The target was the bacterial hydroxyphenylacetyl-CoA thioesterase PaaI.

Target sequence: MFDRDTASKALGIELLDAGNGEATLRMRVTGDMLNGHAMTHGGYVFMLADTAFACACNSHGPVTVAAGADISFVRPTKAGDVLMAYAKERVTRGRSGLYDVTVTCEGDVVAEFRGRSRTIGERAS

Starting binder sequence: SSEIDKLLDKAKDYILEGKFDEARETLKEAAKLDPYLAEFFEVLDKFYQKAKSDEGKRFVLSLIFKMFAALTGHEYYMPQ

Structure prediction before any mutation:
């Protein structure tokens, strides 16, 4: 149903690497992403983290959906900043998975995201 | 809150049913109950206004829903 590549292109989100329950993404903050204080709206940071989570949890092949998430915004960013999102699988048990996404700017943590996943597609036997 | 949880469940059902305008209005109602949610609704709703296809509308509304759920600790299943 949803076309992730179209959304990623609209936001300037670049997939750098994905596989084995991990994903690395990048997004440059543009002026269009700023609030009235010239800081990045948290919604864009969330979109980056959620995309990284989706890439990581689907990197195994079987269709996997989101079952919940938490996000903490640690510090603001501004136009011109390059945000990196690092998604990492923490544990899988049956069809359930837990993933952390750390968003950084110049190595400093900008946000922490934890996603819970559920595999609904057929696994290879 | 229980009221926000009910609105999020309702919005999820509208999204899954393809009733996108109804979903948007329901998410807007939820945003009125919490200024923090309202801030993020304002940002993400701009993308809904630009979406021209059902797929684009579903994506944006699902993203707003997931954001609200994350901020409020609401549990759900949502196709990605």
């Amino acid at each position: 149903m949803f076309d992730r590549d179209t959304a990623s292109k609209a936001l300037g989100i670049e997939l750098l690497d994905a596989g084995n329950g991990e994903a690395t993404l990048r997004m440059r903050v543009t002026g269009d992403m700023l609030n009235g204080h010239a800081m990045t709206h948290g919604g864009y940071v969330f979109m980056l983290a959620d995309t990284a989570f989706a890439c990581a949890c689907n990197s195994h092949g079987p269709v996997t959906v989101a079952a919940g998430a938490d996000i903490s915004f640690v510090r603001p960013t501004k136009a011109g900043d390059v945000l990196m999102a690092y998604a990492k699988e923490r544990v899988t048990r049956g069809r359930s998975g837990l993933y952390d996404v750390t968003v950084t700017c110049e190595g400093d943590v900008v946000a922490e995201f934890r996603g819970r996943s559920r595999t609904i597609g057929e696994r290879a036997s | 809150s229980s009221e926000i949880d009910k609105l999020l469940d309702k919005a999820k059902d509208y999204i899954l049913e393809g009733k996108f305008d109804e979903a948007r209005e329901t998410l807007k109602e939820a945003a009125k109950l919490d200024p923090y949610l309202a801030e993020f609704f304002e940002v993400l709703d701009k993308f809904y206004q630009k979406a021209k296809s059902d797929e684009g509308k579903r994506f944006v509304l699902s993203l707003i829903f997931k954001m609200f759920a994350a901020l409020t600790g609401h549990e759900y299943y949502m196709p990605q």

All structures and effects on binding described here were computed, not measured.

## Variant 1

Tyr36His/Arg58Pro/Leu63Phe/Tyr77Gln was made in the starting binder. Leu63 lay against target Phe46 and Met47, Tyr77 against target Arg118, and Tyr36 grazed target Phe73; Arg58 had no stable partner. Modelled in complex, the variant seemed no different as a binder and was set aside. Phe63 met target Met47 and Asp50, Gln77 made only glancing contacts, and His36 and Pro58 made no lasting ones. Gains and losses may have cancelled.

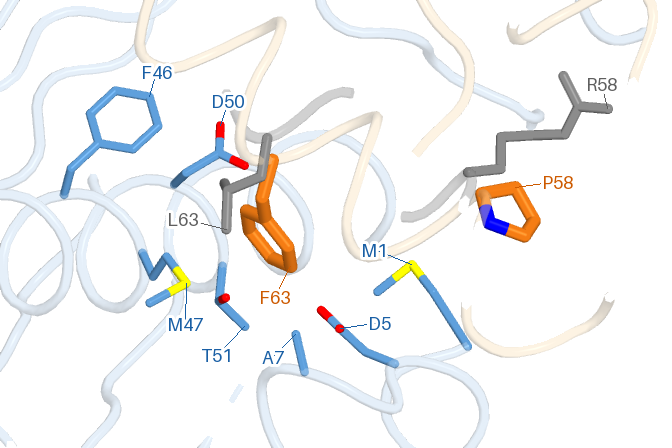
Leu63Phe and Arg58Pro near target Phe46, Met47 and Asp50, with old side chains gray, new ones orange and target residues blue. Only one of the repeated predictions is pictured each time, with dashes for its possible hydrogen bonds; the description keeps to bonds found in a majority of the models.

## Variant 2

Phe47His/Gln80Asn replaced a ring touching target Leu11, Tyr44 and Met47, and a terminal residue that touched target Ala54 and Val65 and hydrogen-bonded to target Asn58. The pair was predicted to enhance affinity, and this became the working design. His47 kept target Leu11 and Tyr44 and added a hydrogen bond to the latter, while Asn80 only brushed target Val65. A polar ring may suit the tyrosine, although neither mutation was tested alone.

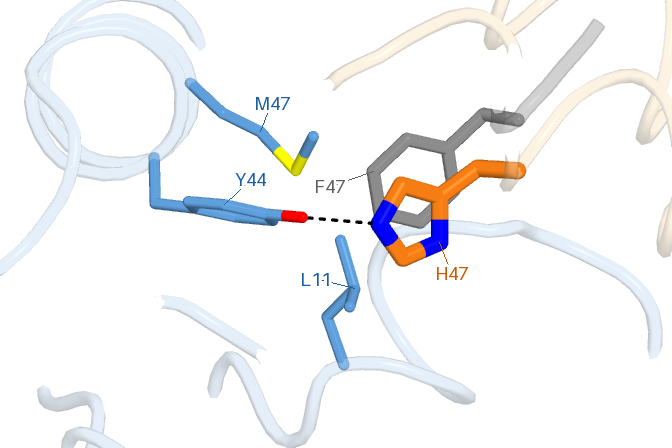
Phe47His with target Leu11, Tyr44 and Met47.

## Variant 3

Glu39Arg/Ala70Gly altered two helical residues: Glu39 hydrogen-bonded to target His41, and Ala70 rested on target Phe46 and Ala69. With both present, the binder's hold was predicted to loosen greatly, and the pair was dropped. Arg39 and Gly70 scarcely reached the target, so either lost interaction could have been responsible.

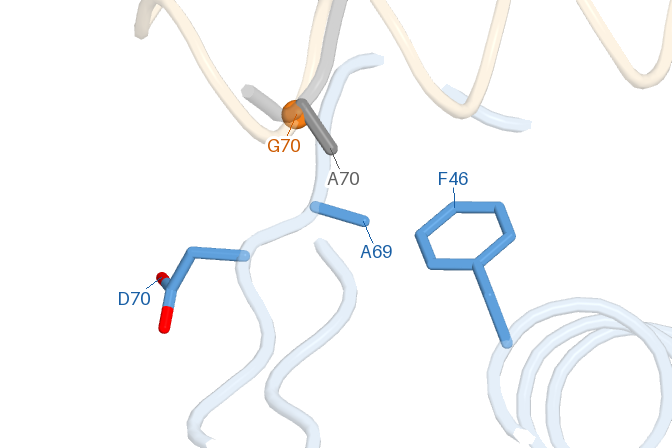
Ala70Gly with target Phe46, Ala69 and Asp70.

## Variant 4

Glu75Asp shortened a loop residue that lightly touched target Ala67 and Arg116. The binder was expected to match the working design in affinity, and Glu75 stayed. Asp75 formed a salt bridge with target Arg116, but exposed ion pairs compete with water, which may explain the lack of benefit.

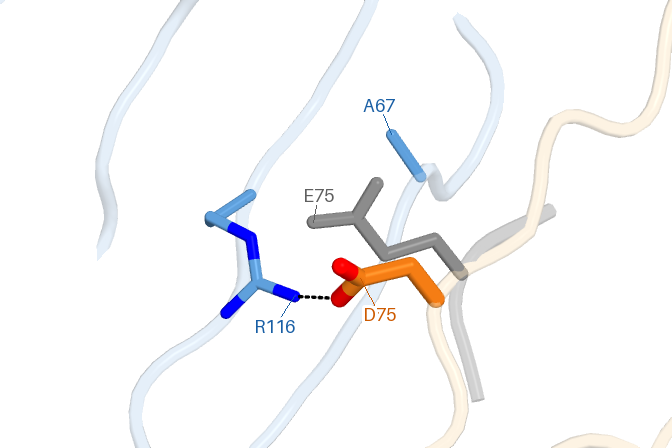
Glu75Asp with target Ala67 and Arg116.

## Variant 5

Phe40Tyr added a hydroxyl to a helix 3 ring lying over target His41, Gly42 and Gly43. Calculations indicated that it favored complex formation, and it was carried forward. Tyr40 covered the same residues, while binder Lys46 gained a hydrogen bond to the backbone of target Asp32. The ring's own contacts did not explain the gain; a small shift in pose may have contributed.

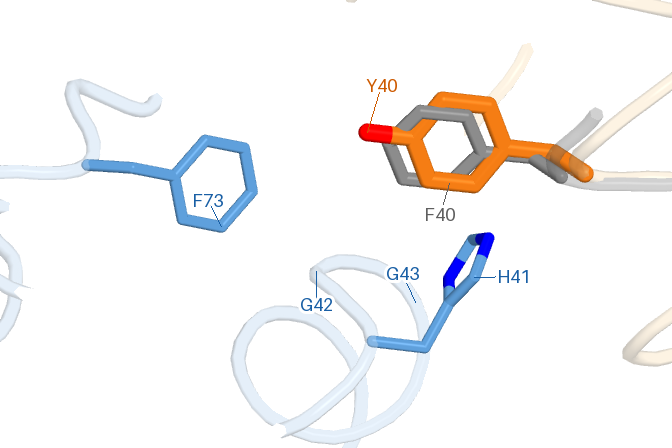
Phe40Tyr with target His41, Gly42, Gly43 and Phe73.

## Variant 6

Arg58Trp replaced a helix 4 residue with no persistent target contact. The modelled variant appeared to be a stronger binder and became the working design. Trp58 settled against target Phe2, and binder Asn80 gained contact with target Val65 and a hydrogen bond to the target Thr64 backbone. The broad indole probably buried nonpolar surface that arginine had left uncovered.

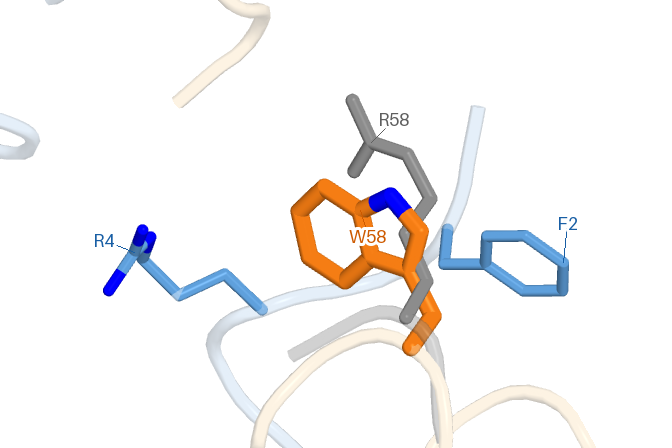
Arg58Trp with target Phe2 and Arg4.

## Variant 7

Tyr40Ala/Phe59Arg/Met67Trp/Asn80Arg changed four interface residues. Tyr40 covered target His41 to Gly43; Phe59 sat among target Arg4, Ala7, Ser8, Leu11 and Met47; Met67 touched target Phe46; and Asn80 hydrogen-bonded to target Arg4 and Thr64. The set was predicted to reduce affinity sharply and was discarded. The binder could not be placed reliably, so new contacts were unknown. Removing a ring while putting charge and bulk into packed sites plausibly disrupted the fit.

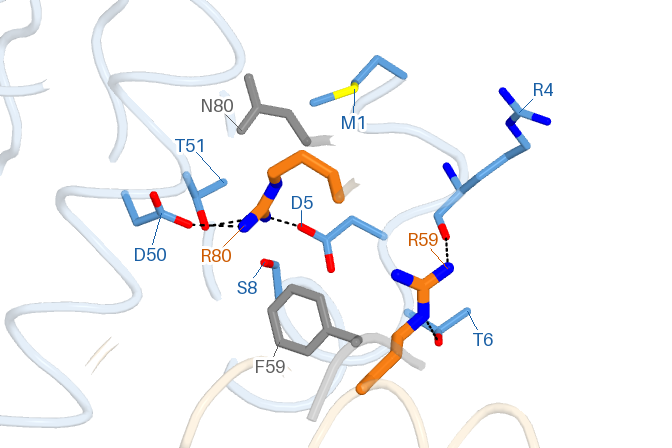
Asn80Arg and Phe59Arg with target residues including Arg4, Ser8 and Asp50.

## Variant 8

Ala70Gly, now alone, removed the methyl group resting on target Phe46. The binder's hold was predicted to become much looser, and alanine was retained. Gly70 only skimmed target Ala69 and Asp70, although binder Met67 gained contact with target Gly43. The methyl probably filled a small hydrophobic space, and glycine may also have destabilized helix 4.

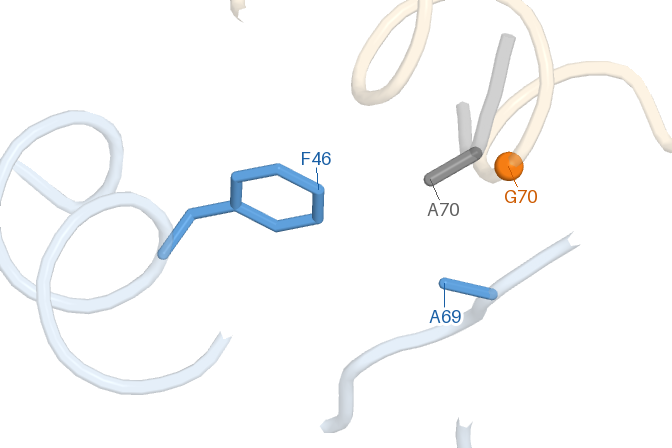
Ala70Gly with target Phe46 and Ala69.

## Variant 9

Glu55Ala/Tyr76Arg changed a helix 4 residue touching target Phe2 and Asp3, and a loop residue lying along the target strand from Ala66 to Gly68. Predicted affinity was level with the working design, which was kept. Ala55 still met target Phe2, Arg76 hardly reached target Ala67, and binder Tyr77 lost target Val65 and Arg118. Removing an acid near target Asp3 may have offset the lost packing.

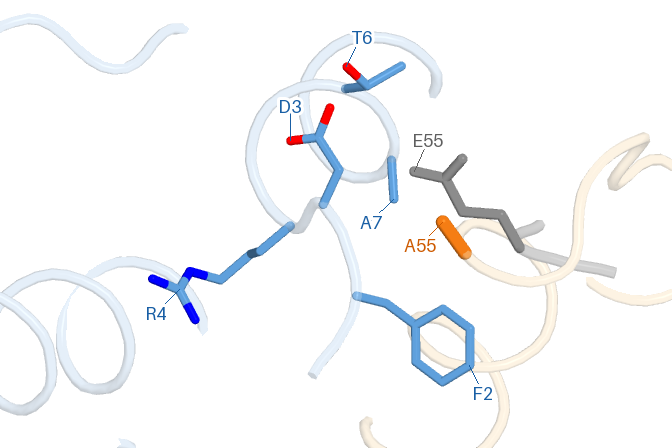
Glu55Ala with target Phe2, Asp3 and Arg4.

## Variant 10

Pro79Glu replaced a residue in the binder's short strand that only grazed target Val65. Calculations indicated that it disfavored complex formation, and it was rejected. Glu79 found no stable partner, and binder Met78 and Asn80 lost their backbone hydrogen bonds to target Ala66 and Arg4, respectively. Proline's rigidity probably helped hold the tail in position.

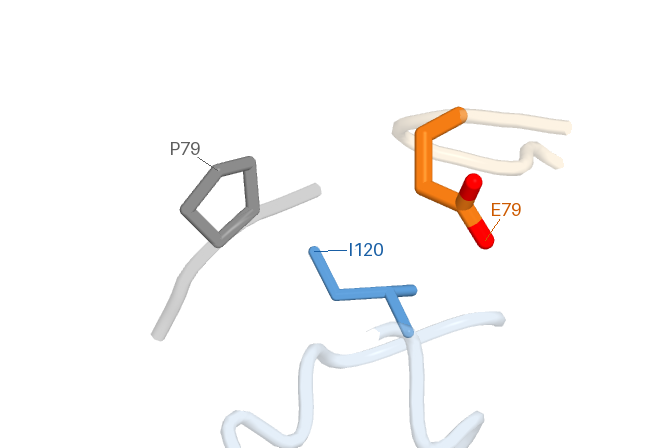
Pro79Glu near target Ile120, with the previous binder superimposed on the new pose.

## Variant 11

Leu63Val trimmed a helix 4 side chain touching target Phe46 and Met47. In the modelled complex it seemed to bind about equally well, so leucine stayed. Val63 kept only target Met47; elsewhere, binder Trp58 gained target Arg4 and binder Leu44 lost target Gly43. Together with the earlier Phe63, this suggested tolerance for hydrophobic residues of different sizes.

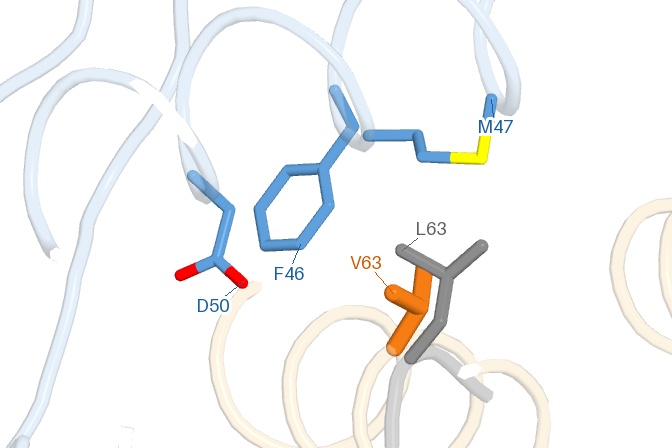
Leu63Val with target Phe46, Met47 and Asp50.

## Variant 12

Phe20Ala/Pro79Phe replaced a helix 2 ring lying against target Phe2 and the proline next to target Val65. The combination was predicted to lower affinity substantially and was not kept. Ala20 lost its contact, Phe79 only brushed target Val65, and binder Asn80 again lost its backbone hydrogen bond to target Arg4. Lost aromatic packing and a looser tail could each have contributed.

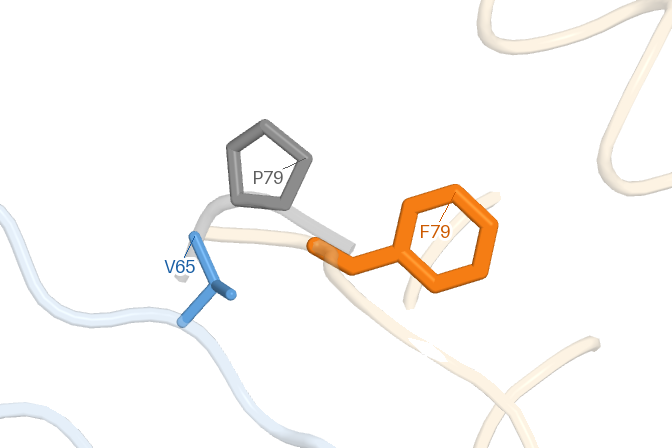
Pro79Phe with target Val65.

## Variant 13

Asn80Tyr enlarged the terminal residue, which touched target Ala54, Val65 and Ala66 and hydrogen-bonded to target Arg4 and Thr64. With tyrosine present, the binder's hold was expected to loosen, and asparagine was kept. Tyr80 preserved the packing and added target Phe53, but made no hydrogen bonds. A compact polar residue apparently suited this site better than extra nonpolar surface.

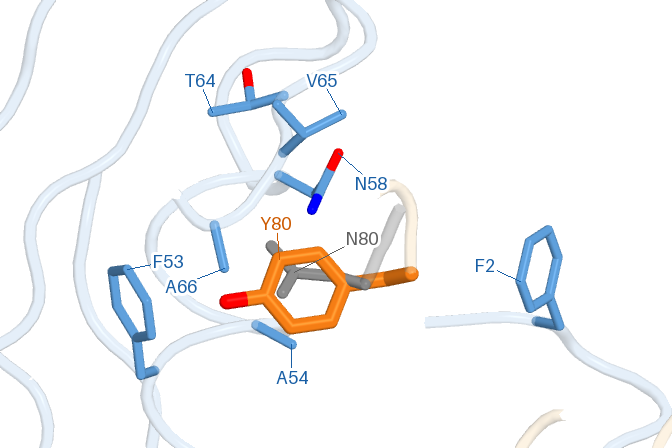
Asn80Tyr with target Phe53, Ala54, Thr64, Val65 and Ala66.

## Variant 14

Phe59Gln replaced the helix 4 ring nestled among target Arg4, Ala7, Ser8, Leu11 and Met47. The binder showed a large loss in predicted affinity relative to the working design, and Phe59 remained. Gln59 touched only target Thr6, to which it hydrogen-bonded, and binder His47 lost target Leu11. The polar contact probably could not compensate for emptying a largely hydrophobic pocket, consistent with the variant containing Arg59.

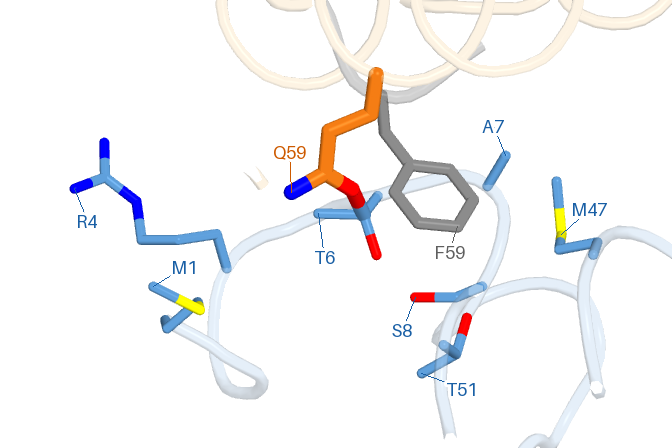
Phe59Gln with target Arg4, Thr6, Ala7, Ser8 and Met47.

## Variant 15

Glu39Arg, now alone, reversed the charge of a helix 3 residue lying against target His41. Calculations indicated that it strongly disfavored complex formation, and it was dropped. Arg39 made only marginal contact with that histidine. An acid can accept a hydrogen bond from imidazole, whereas a long cation was probably a poor partner. Each mutation of variant 3 was thus damaging by itself in the predictions.

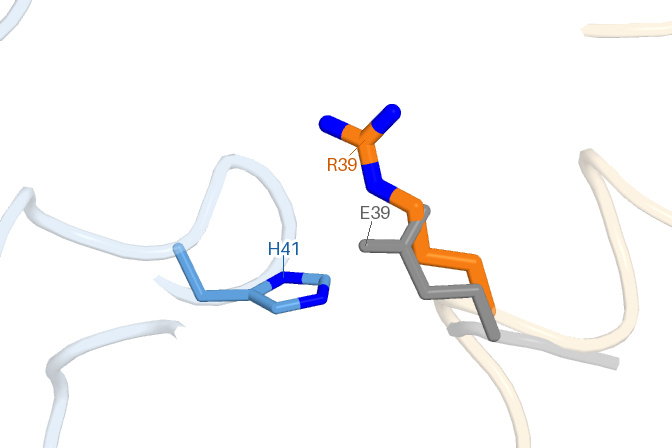
Glu39Arg with target His41.

## Variant 16

Tyr40Phe/Val43Ala/Tyr76Phe/Tyr77Glu changed helix 3 and the tail. Tyr40 covered target His41 to Gly43, Val43 touched target His41 and Tyr44, Tyr76 lay along target Ala66 to Gly68, and Tyr77 met target Val65, Ala67 and Arg118. The modelled variant appeared to be a stronger binder, and all four mutations were carried forward.

Phe40 additionally reached target Phe73, the Ala43 backbone hydrogen-bonded to target Tyr44, Phe76 kept the strand contacts, and Glu77 formed a salt bridge with target Arg118. Closer approach of the helix and better charge pairing were both plausible causes, but could not be separated.

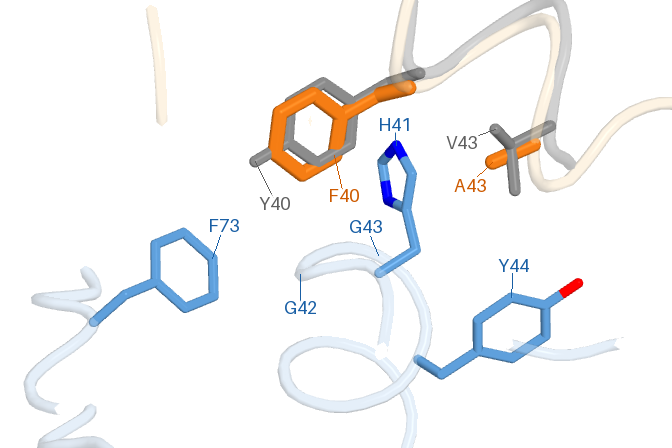
Tyr40Phe and Val43Ala with target His41, Gly42, Gly43, Tyr44 and Phe73.

## Variant 17

Lys46Gly/Glu77Lys replaced a lysine hydrogen-bonded to the target Asp32 backbone and the glutamate paired with target Arg118. The substitutions were predicted to reduce affinity severely and were rejected. Both interactions disappeared, and Lys77 only skimmed target Ala66. Repulsion from target Arg118 and a glycine within helix 3 were both possible causes.

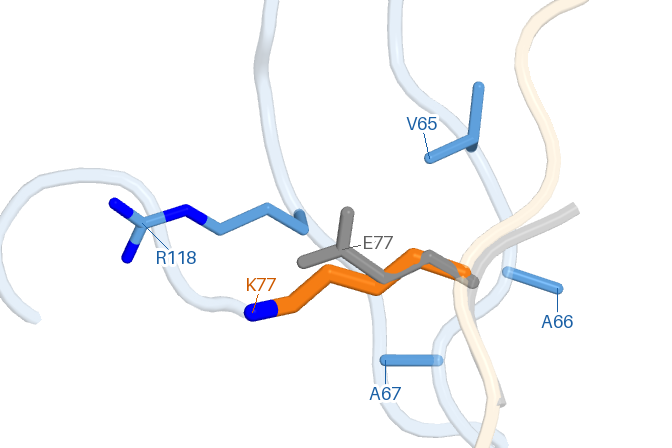
Glu77Lys with target Val65, Ala66, Ala67 and Arg118.

## Variant 18

Leu63Val/Phe76Met changed the leucine touching target Phe46 and Met47 and the ring along target Ala66 to Gly68. With both present, the binder's hold was predicted to tighten, and this became the working design. Val63 kept target Met47, while Met76 extended to target Ala69. Binder Met76 and Glu77 gained backbone hydrogen bonds with target Ala67 and Ala66, respectively. Flexible methionine may have allowed closer strand pairing; Leu63Val alone had seemed neutral, though in an earlier background.

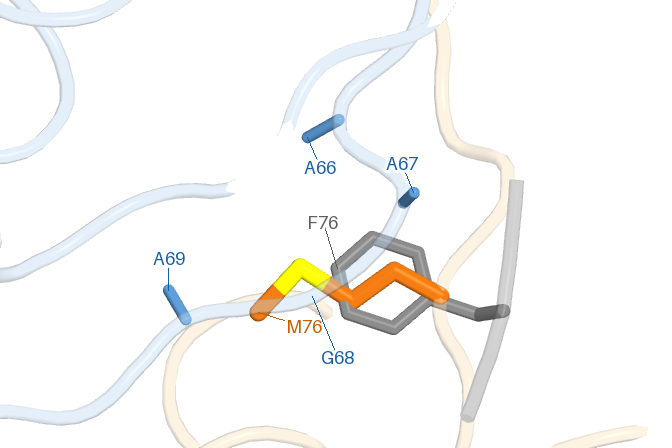
Phe76Met with target Ala66, Ala67, Gly68 and Ala69.

## Variant 19

Phe40Tyr/Gly56Val altered the ring over target Gly42, Gly43 and Phe73, and a helix 4 glycine that grazed target Ala7. Expected affinity was on a par with the working design, which was retained. Tyr40 touched target His41 and Gly43, while Val56 only brushed target Ala7, Ala10 and Leu11. The earlier predicted benefit of Tyr40 may have depended on its surroundings or been masked by Val56.

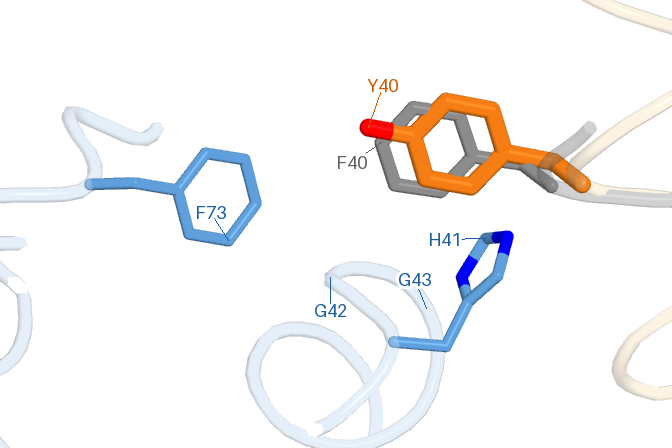
Phe40Tyr with target His41, Gly42, Gly43 and Phe73.

## Final design and target preferences

Variant 18 was the best design overall, with a confidently modelled interface and far stronger predicted binding than the starting binder. It carried Val43Ala/Phe47His/Arg58Trp/Leu63Val/Tyr76Met/Tyr77Glu/Gln80Asn.

Final binder sequence: SSEIDKLLDKAKDYILEGKFDEARETLKEAAKLDPYLAEFFEALDKHYQKAKSDEGKWFVLSVIFKMFAALTGHEMEMPN

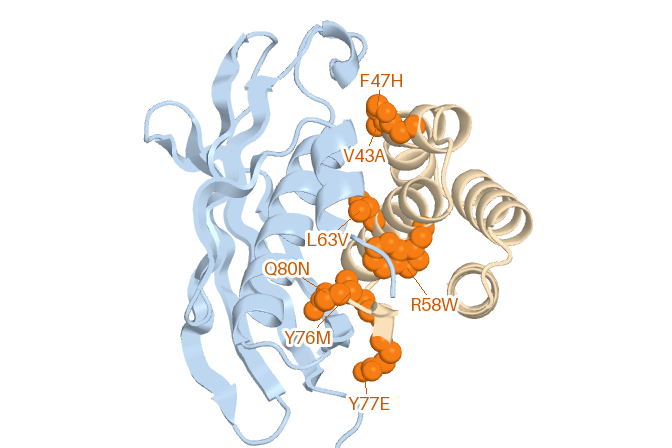
The final complex, with the target pale blue, the binder pale orange and side chains that differ from the start as orange spheres.

On binder helix 4, the predictions favored Phe59 in the pocket around target Ala7, Leu11 and Met47, Trp58 against target Phe2, and Ala70 against target Phe46. Position 63 accepted several hydrophobic residues. On helix 3, they favored Glu39 beside target His41 and an aromatic ring at position 40 over target Gly42 and Gly43. Ala43 and His47, both hydrogen-bonded to target Tyr44, were supported only in combination with other mutations.

In the binder's tail, the predictions favored backbone pairing with target Ala66 and Ala67, a rigid Pro79 and a small, polar Asn80. Met76 and an acidic residue at position 77, facing target Arg118, also came from combined changes. They argued against arginine at binder position 39, polar residues at 59, glycine at 70, loss of proline at 79, a bulky ring at 80 and, less certainly, positive charge at 77.